How an antibody reads one face of a DUF2019 domain

The target is a DUF2019 domain-containing protein from Bacillota, and its sequence is: MKNEIDKFVNACIEKGRFEELGDSKSGNKCYKIIRSVYEQLRDSGRLNELTTLLEHENPYVRLWASSYALQIVPKQAEETLEKLSAIKSVMAGFSAKITLQEWKKGNLKF

The binder is an antibody Fv, a heavy chain (H:) paired with a light chain (L:), and it starts as: VH: EVQLQQSGAELVKPGASVKLSCTASGFTFTEYAIHWVKQRPEKGLEWIGRIIPDTGSTKYDPKFQDKATITADTSSNTAYLQLSSLTSEDTAVYYCAGNGFSGFEYWGQGTTLTVSS VL: DIQMTQSPASLSASVGETVTITCRASGNIYGFLAWYQQKQGKSPQLLVYNADYLADGVPSRFSGSGSGTQYSLKINSLQPEDFGSYYCQHHNGDLRTFGGGTKLEIK

This is the structural model for those sequences.
């Protein structure tokens, strides 16, 4: 219940909300939580747990999970990002487009 | 049935202060940013700033940073715009607007402020 | 600080014509641009957000387009109810700057 995945999901949702509302300061606080959970999962060999989130209802959860999952399941994560990039009604679509472009160039750092 | 209801017209003297209100109904007030927009007679729209009631976070256009103070009371679902040191340039209609995932989806009816000596 | 330059300032057209209003940003706004309609004596109403996404209930004769620094609102087959003022607004980052507006008059 208080596991790393629940924390990651909530922070992704809040990051997206603050981004859409134009509050970059609050969004940056959420990013720190997202990054911290990712590092905990990476360092404990549990990155595969992010793949359970690739079909999550919230587009920001799908965005962050697929972005970090590129390094372990690139084909599946790319598909998620491609579908996200077609969504123009939320800023997550733009972020997915940029993430996918940088990944294809070999520029994406984890 | 989302509504933003604004307070009534104000007539005030130069140098005074005024506090305008915007009360939300029909949506979760804390999930939206509440914006204030100025429109002088026969002029365009000017963004003043916004508050996110959930956190109290504010942001202002630099032109209004020393003129305007935006607050919110989440228990009454009401946002406020306080304008200080009023001059004739502050005579305008003031709108509140609600922003979620898109642009300003919901608008109040506007409050007319007249600053007259 | 992104400034928005909107043109034309005023425009006259007949019912059934097609008109285009443009908006230029002083820097890249990445498609984060909205369009509003304001009829005389009324509050503004959202028409378009994210450059080309129509708000709910907006007729399909309205369309937005653009990228980078240049954006347009097109109104096909003008109707009498389209008379009013139109404003662009960027929503890139934390600020929400409006363009100067376009007054559309129907002949």
């Amino acid at each position: 219940m208080k596991n790393e995945i629940d924390k990651f999901v909530n922070a992704c949702i809040e990051k997206g909300r603050f981004e859409e509302l134009g509050d970059s300061k609050s969004g940056n606080k959420c990013y720190k939580i997202i990054r911290s959970v990712y590092e905990q999962l990476r360092d404990s060999g549990r990155l595969n747990e992010l793949t359970t989130l690739l079909e999550h209802e919230n587009p920001y959860v799908r965005l962050w999970a697929s972005s970090y999952a590129l390094q372990i399941v690139p084909k599946q994560a790319e598909e998620t990002l491609e579908k996200l990039s077609a969504i123009k009604s939320v800023m997550a679509g733009f972020s997915a487009k940029i993430t996918l472009q940088e990944w294809k160039k070999g520029n994406l750092k984890f | 049935e989302v509504q933003l209801q604004q307070s009534g017209a104000e007539l005030v003297k130069p140098g005074a202060s005024v506090k305008l209100s915007c009360t939300a109904s029909g949506f979760t007030f804390t999930e939206y940013a509440i914006h204030w927009v100025k429109q002088r007679p026969e002029k365009g729209l000017e963004w003043i700033g916004r508050i996110i009631p959930d956190t109290g976070s504010t942001k202002y256009d630099p032109k209004f940073q020393d003129k305007a103070t935006i607050t919110a009371d989440t228990s009454s679902n009401t946002a406020y715009l306080q304008l200080s040191s009023l001059t004739s340039e502050d005579t305008a209609v003031y709108y509140c607007a609600g922003n979620g995932f898109s642009g300003f989806e919901y608008w109040g009816q506007g409050t007319t402020l007249t600053v007259s000596s | 600080d992104i400034q928005m330059t909107q043109s034309p300032a005023s425009l006259s057209a007949s019912v059934g014509e097609t008109v285009t209003i443009t908006c230029r940003a002083s820097g890249n706004i990445y498609g984060f641009l909205a369009w509003y309609q304001q009829k005389q004596g009324k509050s503004p109403q959202l028409l378009v957000y994210n450059a080309d996404y129509l708000a709910d209930g907006v007729p399909s004769r309205f369309s937005g387009s653009g990228s980078g620094t240049q954006y347009s609102l097109k109104i096909n087959s003008l109707q009498p109810e389209d008379f009013g003022s139109y404003y662009c607004q960027h929503h890139n980052g934390d600020l929400r700057t409006f363009g100067g507006g376009t007054k559309l008059e129907i002949k």

Residues are numbered sequentially along each chain, so the numbers may differ from standard antibody schemes. Target residues carry no prefix. The poses and rankings here are computed, taken from a structure prediction model's view of each variant's interface; nothing has been measured.

The site joins helical residues, among them E14, R17, F18, E20, L21, S24, M91 and F94, to loop residues G22, D23, K88, S89 and V90. It offers greasy patches, charges of both signs and exposed backbone. In the starting model, the heavy chain covers the R17 to D23 side: H:R50 hydrogen-bonds to the backbone of G22, H:I52 rests on L21 and D23, and H:D54 forms a salt bridge with R17. The light chain covers the rest: L:F32 sits against M91 and F94, L:D52 pairs with K88, and L:D94 hydrogen-bonds to S24.

Each design below carries two mutations and is compared with the parent sequence, meaning the best design so far.

What happens when two positions in CDR-L3 both grow, with L:H91->W and L:G93->N? The design is predicted to be severely damaging, and the parent sequence stays. Before the change, L:H91 only grazes M91 and L:G93 only grazes G22. Afterwards the model cannot place the binder with confidence, so there are no new contacts to compare. Both new side chains are larger, and crowding is a plausible cause.

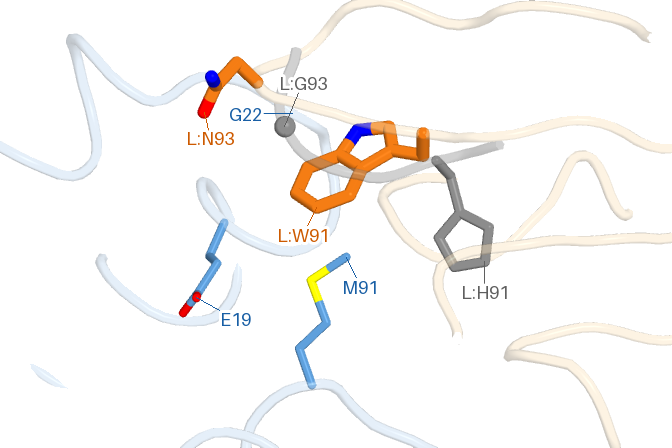
The mutations L:H91->W and L:G93->N, laid onto the earlier design's pose, near target residues E19, G22 and M91; old side chains are gray, new ones orange and the target's residues blue. Only one of the repeated predictions is pictured each time, with dashes for its possible hydrogen bonds; the discussion ignores those that don't recur across predictions.

How does the heavy chain respond to H:I52->L in CDR-H2 together with H:F101->D in CDR-H3? This pair ranks far lower, so neither mutation is kept. In the parent sequence, H:I52 rests on L21 and D23, while H:F101 lies against E20. The model finds no trustworthy pose for the variant. One likely problem is that H:D101 brings a negative charge towards E20, which is also acidic, though the change at H:I52 could contribute.

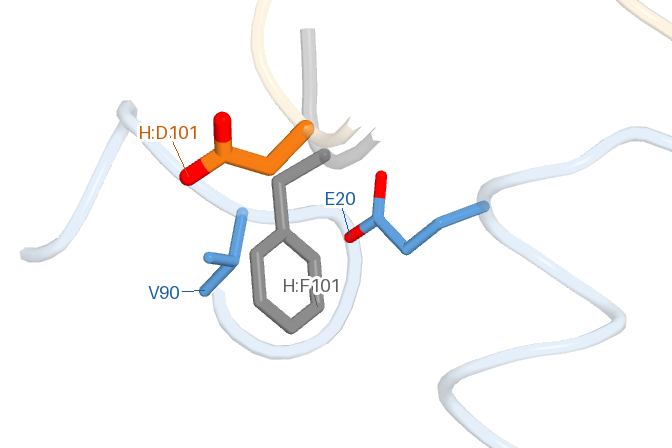
The mutation H:F101->D, laid onto the earlier design's pose, near target residues E20 and V90.

Can an acid be lengthened in CDR-H2, H:D54->E, while another is removed from CDR-L3, L:D94->G? The combination is computed to be strongly unfavorable, and the parent sequence is unchanged. H:D54 had a salt bridge with R17; L:D94 touched G22 and hydrogen-bonded to both the side chain and backbone of S24. The variant's pose is too uncertain to read. Glycine has no side chain to make those S24 bonds, which probably hurts, but the two mutations are not separated.

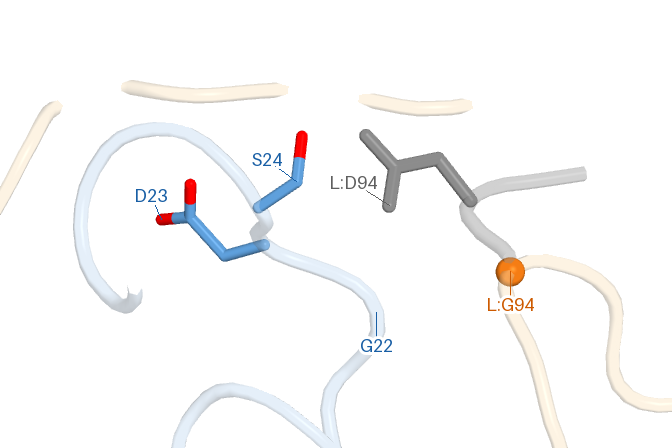
The mutation L:D94->G near target residues G22, D23 and S24.

What if H:T55->I makes CDR-H2 greasier while L:Y49->V trims a framework residue beside CDR-L2? This design ranks far higher and becomes the new parent sequence. H:I55 still rests on F18, as the threonine did, but with a more hydrophobic side chain, which may suit that aromatic neighbor better. L:V49 gives up the tyrosine's contact with S89, and H:F101 loses its contact with E20. The gain therefore comes despite fewer listed contacts, and it belongs to the pair.

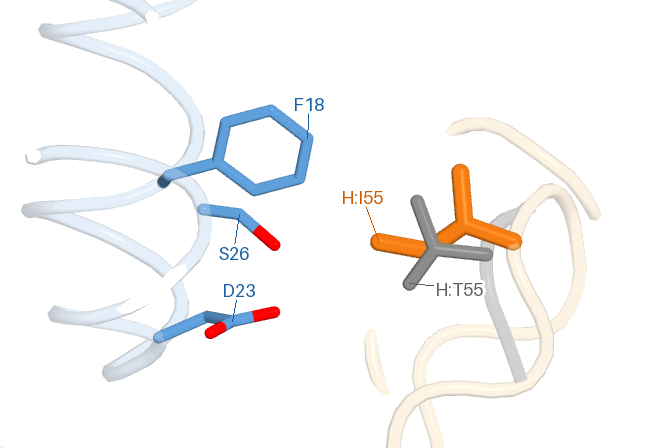
The mutation H:T55->I near target residues F18, D23 and S26.

Does shrinking two heavy-chain side chains, H:A33->G in CDR-H1 and H:F101->T in CDR-H3, help or hurt? It is predicted to be advantageous, and both mutations are carried forward. The direct contacts weaken: H:G33 now only brushes L21, and H:T101 lightly touches E20, L21 and V90, where the phenylalanine had pressed against V90. Elsewhere, the backbone of H:E31 gains a hydrogen bond to R17, the side chain of H:S102 gains one to the backbone of E20, and L:D94 reaches D23. Perhaps the smaller side chains let their neighbors settle closer.

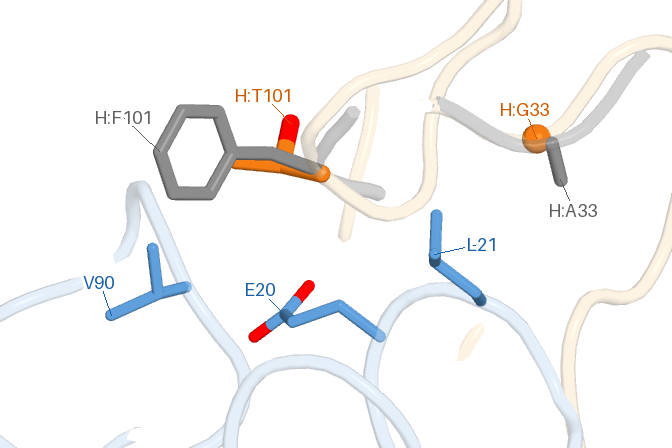
The mutations H:A33->G and H:F101->T near target residues E20, L21 and V90.

With isoleucine now at H:55, would an aromatic ring do as well there, in H:I55->Y, alongside L:G93->S in CDR-L3? The model says no by a wide margin: the design ranks far lower and is dropped. H:I55 had rested on F18, and L:G93 had only skimmed G22. No reliable pose remains to show what replaces them. Tyrosine is bulkier than isoleucine and adds a polar hydroxyl, so a poorer fit beside F18 is a reasonable guess, with L:S93 a possible contributor.

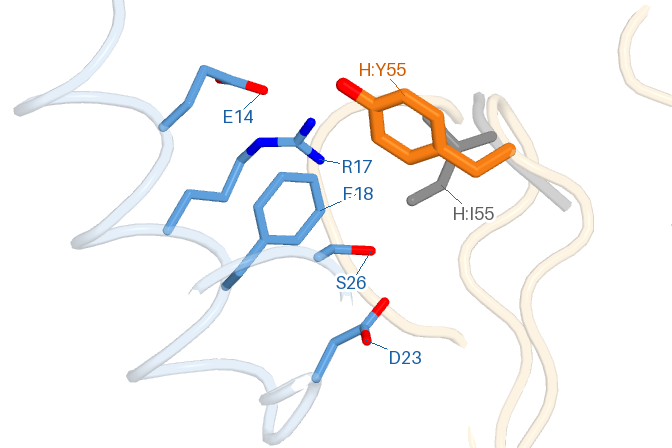
The mutation H:I55->Y, laid onto the earlier design's pose, near target residues E14, R17, F18, D23 and S26.

How much depends on the exact side chains in the middle of CDR-H2, tested by H:R50->Y with H:I52->V? Much, it seems, because the pair is predicted to be highly damaging and the parent sequence holds. H:R50 supplied a side-chain hydrogen bond to the backbone of G22, and H:I52 touched F18, L21 and D23. The variant has no dependable pose. Tyrosine lacks arginine's charge and length, and valine is smaller than isoleucine; either loss could matter.

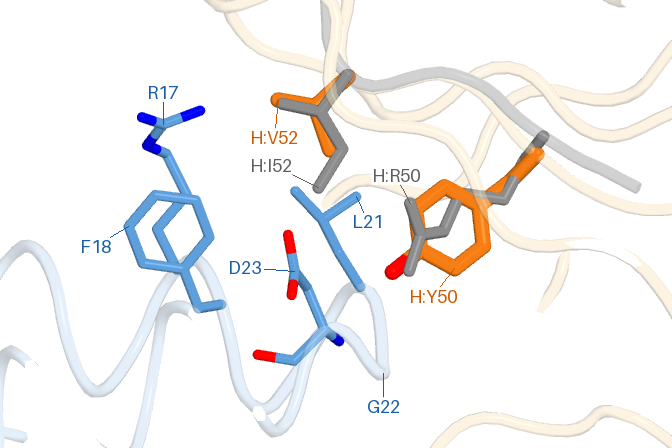
The mutations H:R50->Y and H:I52->V near target residues R17, F18, L21, G22 and D23.

Could the light chain accept an acid in CDR-L1, L:F32->D, and a different basic residue in CDR-L3, L:R96->K? This design is computed to be very unfavorable, and it goes no further. L:F32 had covered M91 and F94, while L:R96 made only light contact with E20, L21 and G22. The variant's placement is not confident. A charged aspartate is a poor match for the hydrophobic M91 and F94, a probable reason that leaves the role of L:K96 open.

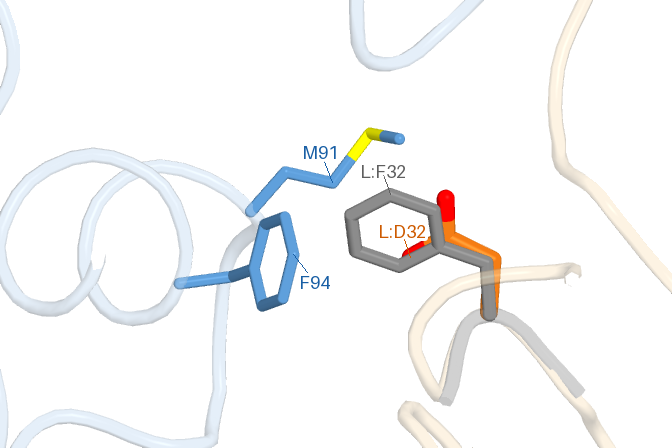
The mutation L:F32->D, laid onto the earlier design's pose, near target residues M91 and F94.

What do two small swaps between hydroxyl-bearing residues in CDR-H3 do, H:T101->S and H:S102->T? The design ranks lower, and the parent sequence remains. H:S102 had bonded to E20 through both its backbone and its side chain; H:T102 keeps only a packing contact there. H:S101 grazes E20 but no longer touches L21 or V90. Since threonine still has a hydroxyl, its extra bulk may be what disturbs the bonds.

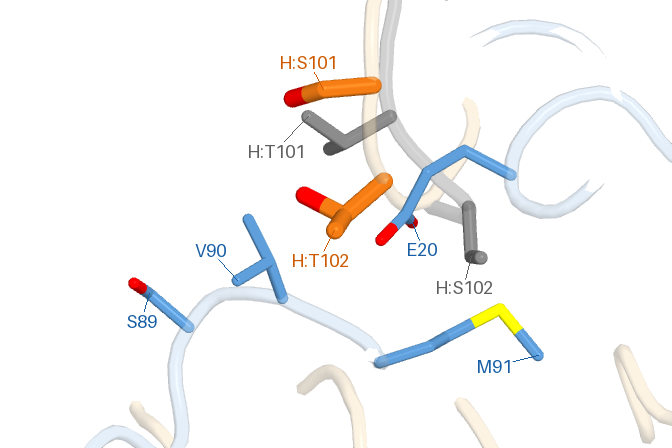
The mutations H:T101->S and H:S102->T near target residues E20, S89, V90 and M91.

Would positive charge serve the light chain better, with L:F32->R in CDR-L1 and L:D94->R in CDR-L3? It is predicted to be very damaging, and neither arginine is kept. L:R32 still touches M91 but loses F94. L:R94 merely grazes G22, whereas L:D94 had also met D23 and S24 and hydrogen-bonded to S24. The lost S24 bonds are a likely cost, though the data cannot divide the blame.

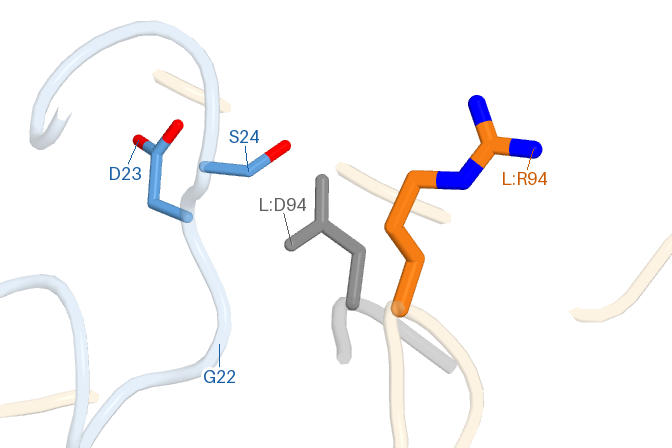
The mutation L:D94->R near target residues G22, D23 and S24.

And positive charge on the heavy chain, with H:E31->K in CDR-H1 and H:G100->R in CDR-H3? This time the design ranks higher, and it becomes the parent sequence. H:K31 forms a salt bridge with E14 and keeps its backbone hydrogen bond to R17, despite sitting near that residue's like charge. H:D54 also now lies close to the acidic E14. H:R100 touches E20 and L21 as lightly as the glycine did. The new opposite-charge pairing with E14 is the clearest candidate for the gain, though H:R100 may share in it.

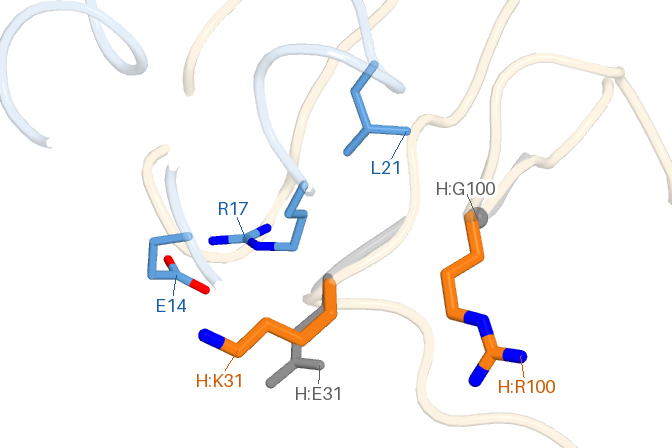
The mutations H:E31->K and H:G100->R near target residues E14, R17 and L21.

Is that arginine replaceable by a neutral polar residue, H:R100->N, when L:Y53->T also changes CDR-L2? The pair is computed to be unfavorable, so the parent sequence stands. The contacts do not explain why: H:N100 brushes the same E20 and L21, and L:T53 still rests on K88 and S89 while adding a side-chain hydrogen bond to the backbone of K88.

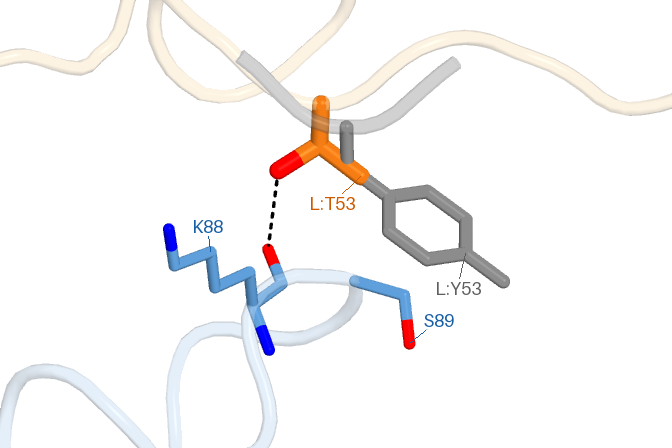
The mutation L:Y53->T near target residues K88 and S89.

What follows from two conservative changes, H:S57->T in CDR-H2 and L:F32->W in CDR-L1? They are predicted to be tolerated, with a ranking about level with the parent sequence, which is retained. H:T57 keeps the hydrogen bond to D23, and L:W32 still covers M91 and F94. Nearby, L:N50 gains a bond to the backbone of S89 while L:Y30 loses F94. Preserved polarity at one position and aromaticity at the other plausibly account for the small effect.

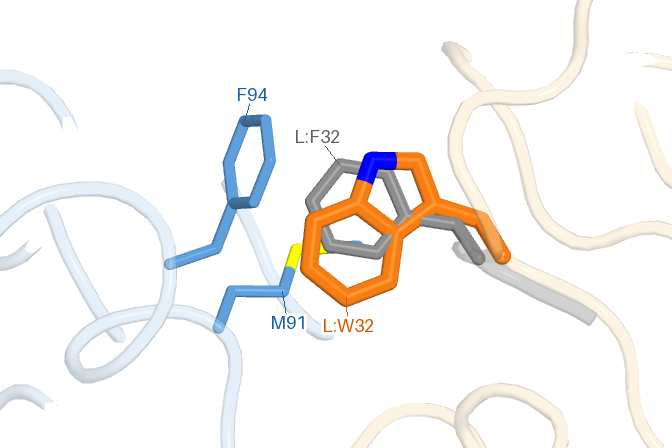
The mutation L:F32->W near target residues M91 and F94.

Does it matter if H:T101->R enlarges CDR-H3 while L:Y30->L removes a ring from CDR-L1? Hardly: the design ranks about the same, and the parent sequence is kept. H:R101 rests on V90, where the threonine had skimmed E20, S89 and V90. L:L30 still covers F94, which suggests that a hydrophobic side chain can suffice there without a ring.

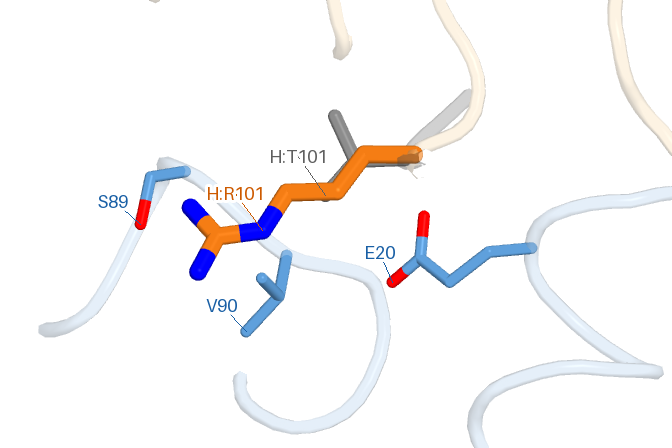
The mutation H:T101->R near target residues E20, S89 and V90.

Can hydrophobic side chains replace two polar anchors, H:R50->F in CDR-H2 and L:D94->I in CDR-L3? The design ranks far lower and is set aside. H:F50 loses the hydrogen bond to the backbone of G22 and only grazes L21; L:I94 loses the S24 bonds and only grazes G22. L:R96 gains a bond to the backbone of L21, but L:Y30 loses F94. Neither new side chain can form the lost hydrogen bonds, which probably outweighs the gain.

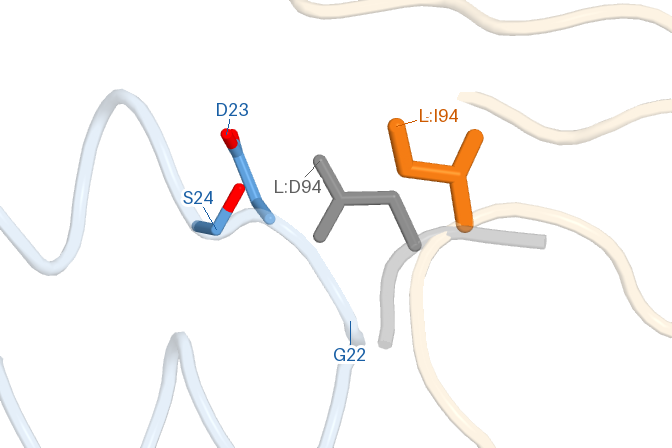
The mutation L:D94->I near target residues G22, D23 and S24.

The best design overall is therefore the one with H:K31, H:G33, H:I55, H:R100, H:T101 and L:V49, predicted to rank far above the start: VH: EVQLQQSGAELVKPGASVKLSCTASGFTFTKYGIHWVKQRPEKGLEWIGRIIPDIGSTKYDPKFQDKATITADTSSNTAYLQLSSLTSEDTAVYYCAGNRTSGFEYWGQGTTLTVSS VL: DIQMTQSPASLSASVGETVTITCRASGNIYGFLAWYQQKQGKSPQLLVVNADYLADGVPSRFSGSGSGTQYSLKINSLQPEDFGSYYCQHHNGDLRTFGGGTKLEIK

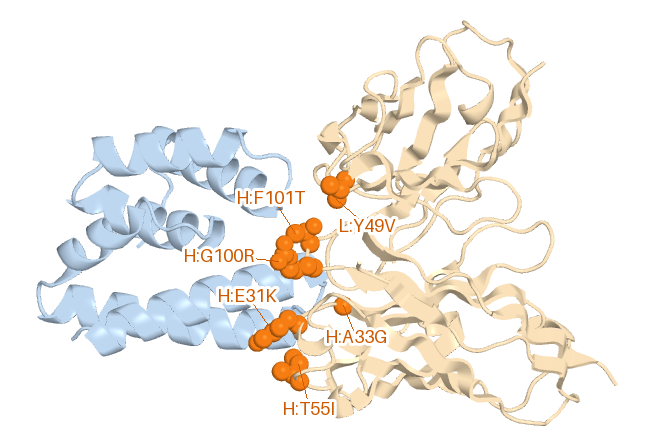
The whole final complex, with the target pale blue, the binder pale orange and the side chains that differ from the start shown as orange spheres.

What does this target want from a binder? Because every design pairs two mutations, these lessons are what the predictions favor, not isolated effects. In CDR-H2, they favor arginine at H:50 for the backbone of G22, isoleucine at H:52 for F18, L21 and D23, and aspartate at H:54 for R17. Isoleucine at H:55 suits F18, and serine or threonine at H:57 can reach D23. In CDR-H1, lysine at H:31 can pair with E14. In CDR-H3, serine at H:102 serves E20, while H:101 accepts threonine or arginine but fares badly, in its pair, as aspartate.

On the light chain, L:32 should stay aromatic against M91 and F94, since both charged replacements sit in failing designs. L:30 needs a hydrophobic side chain for F94. L:D94 looks important for S24: glycine, arginine and isoleucine all appear in designs that rank far lower. L:D52, never varied, pairs with K88 and is sensibly left alone. The main things to avoid are charge against the M91 and F94 patch, extra acid facing E20, added bulk at L:93, and loss of the polar side chains that reach G22 and S24.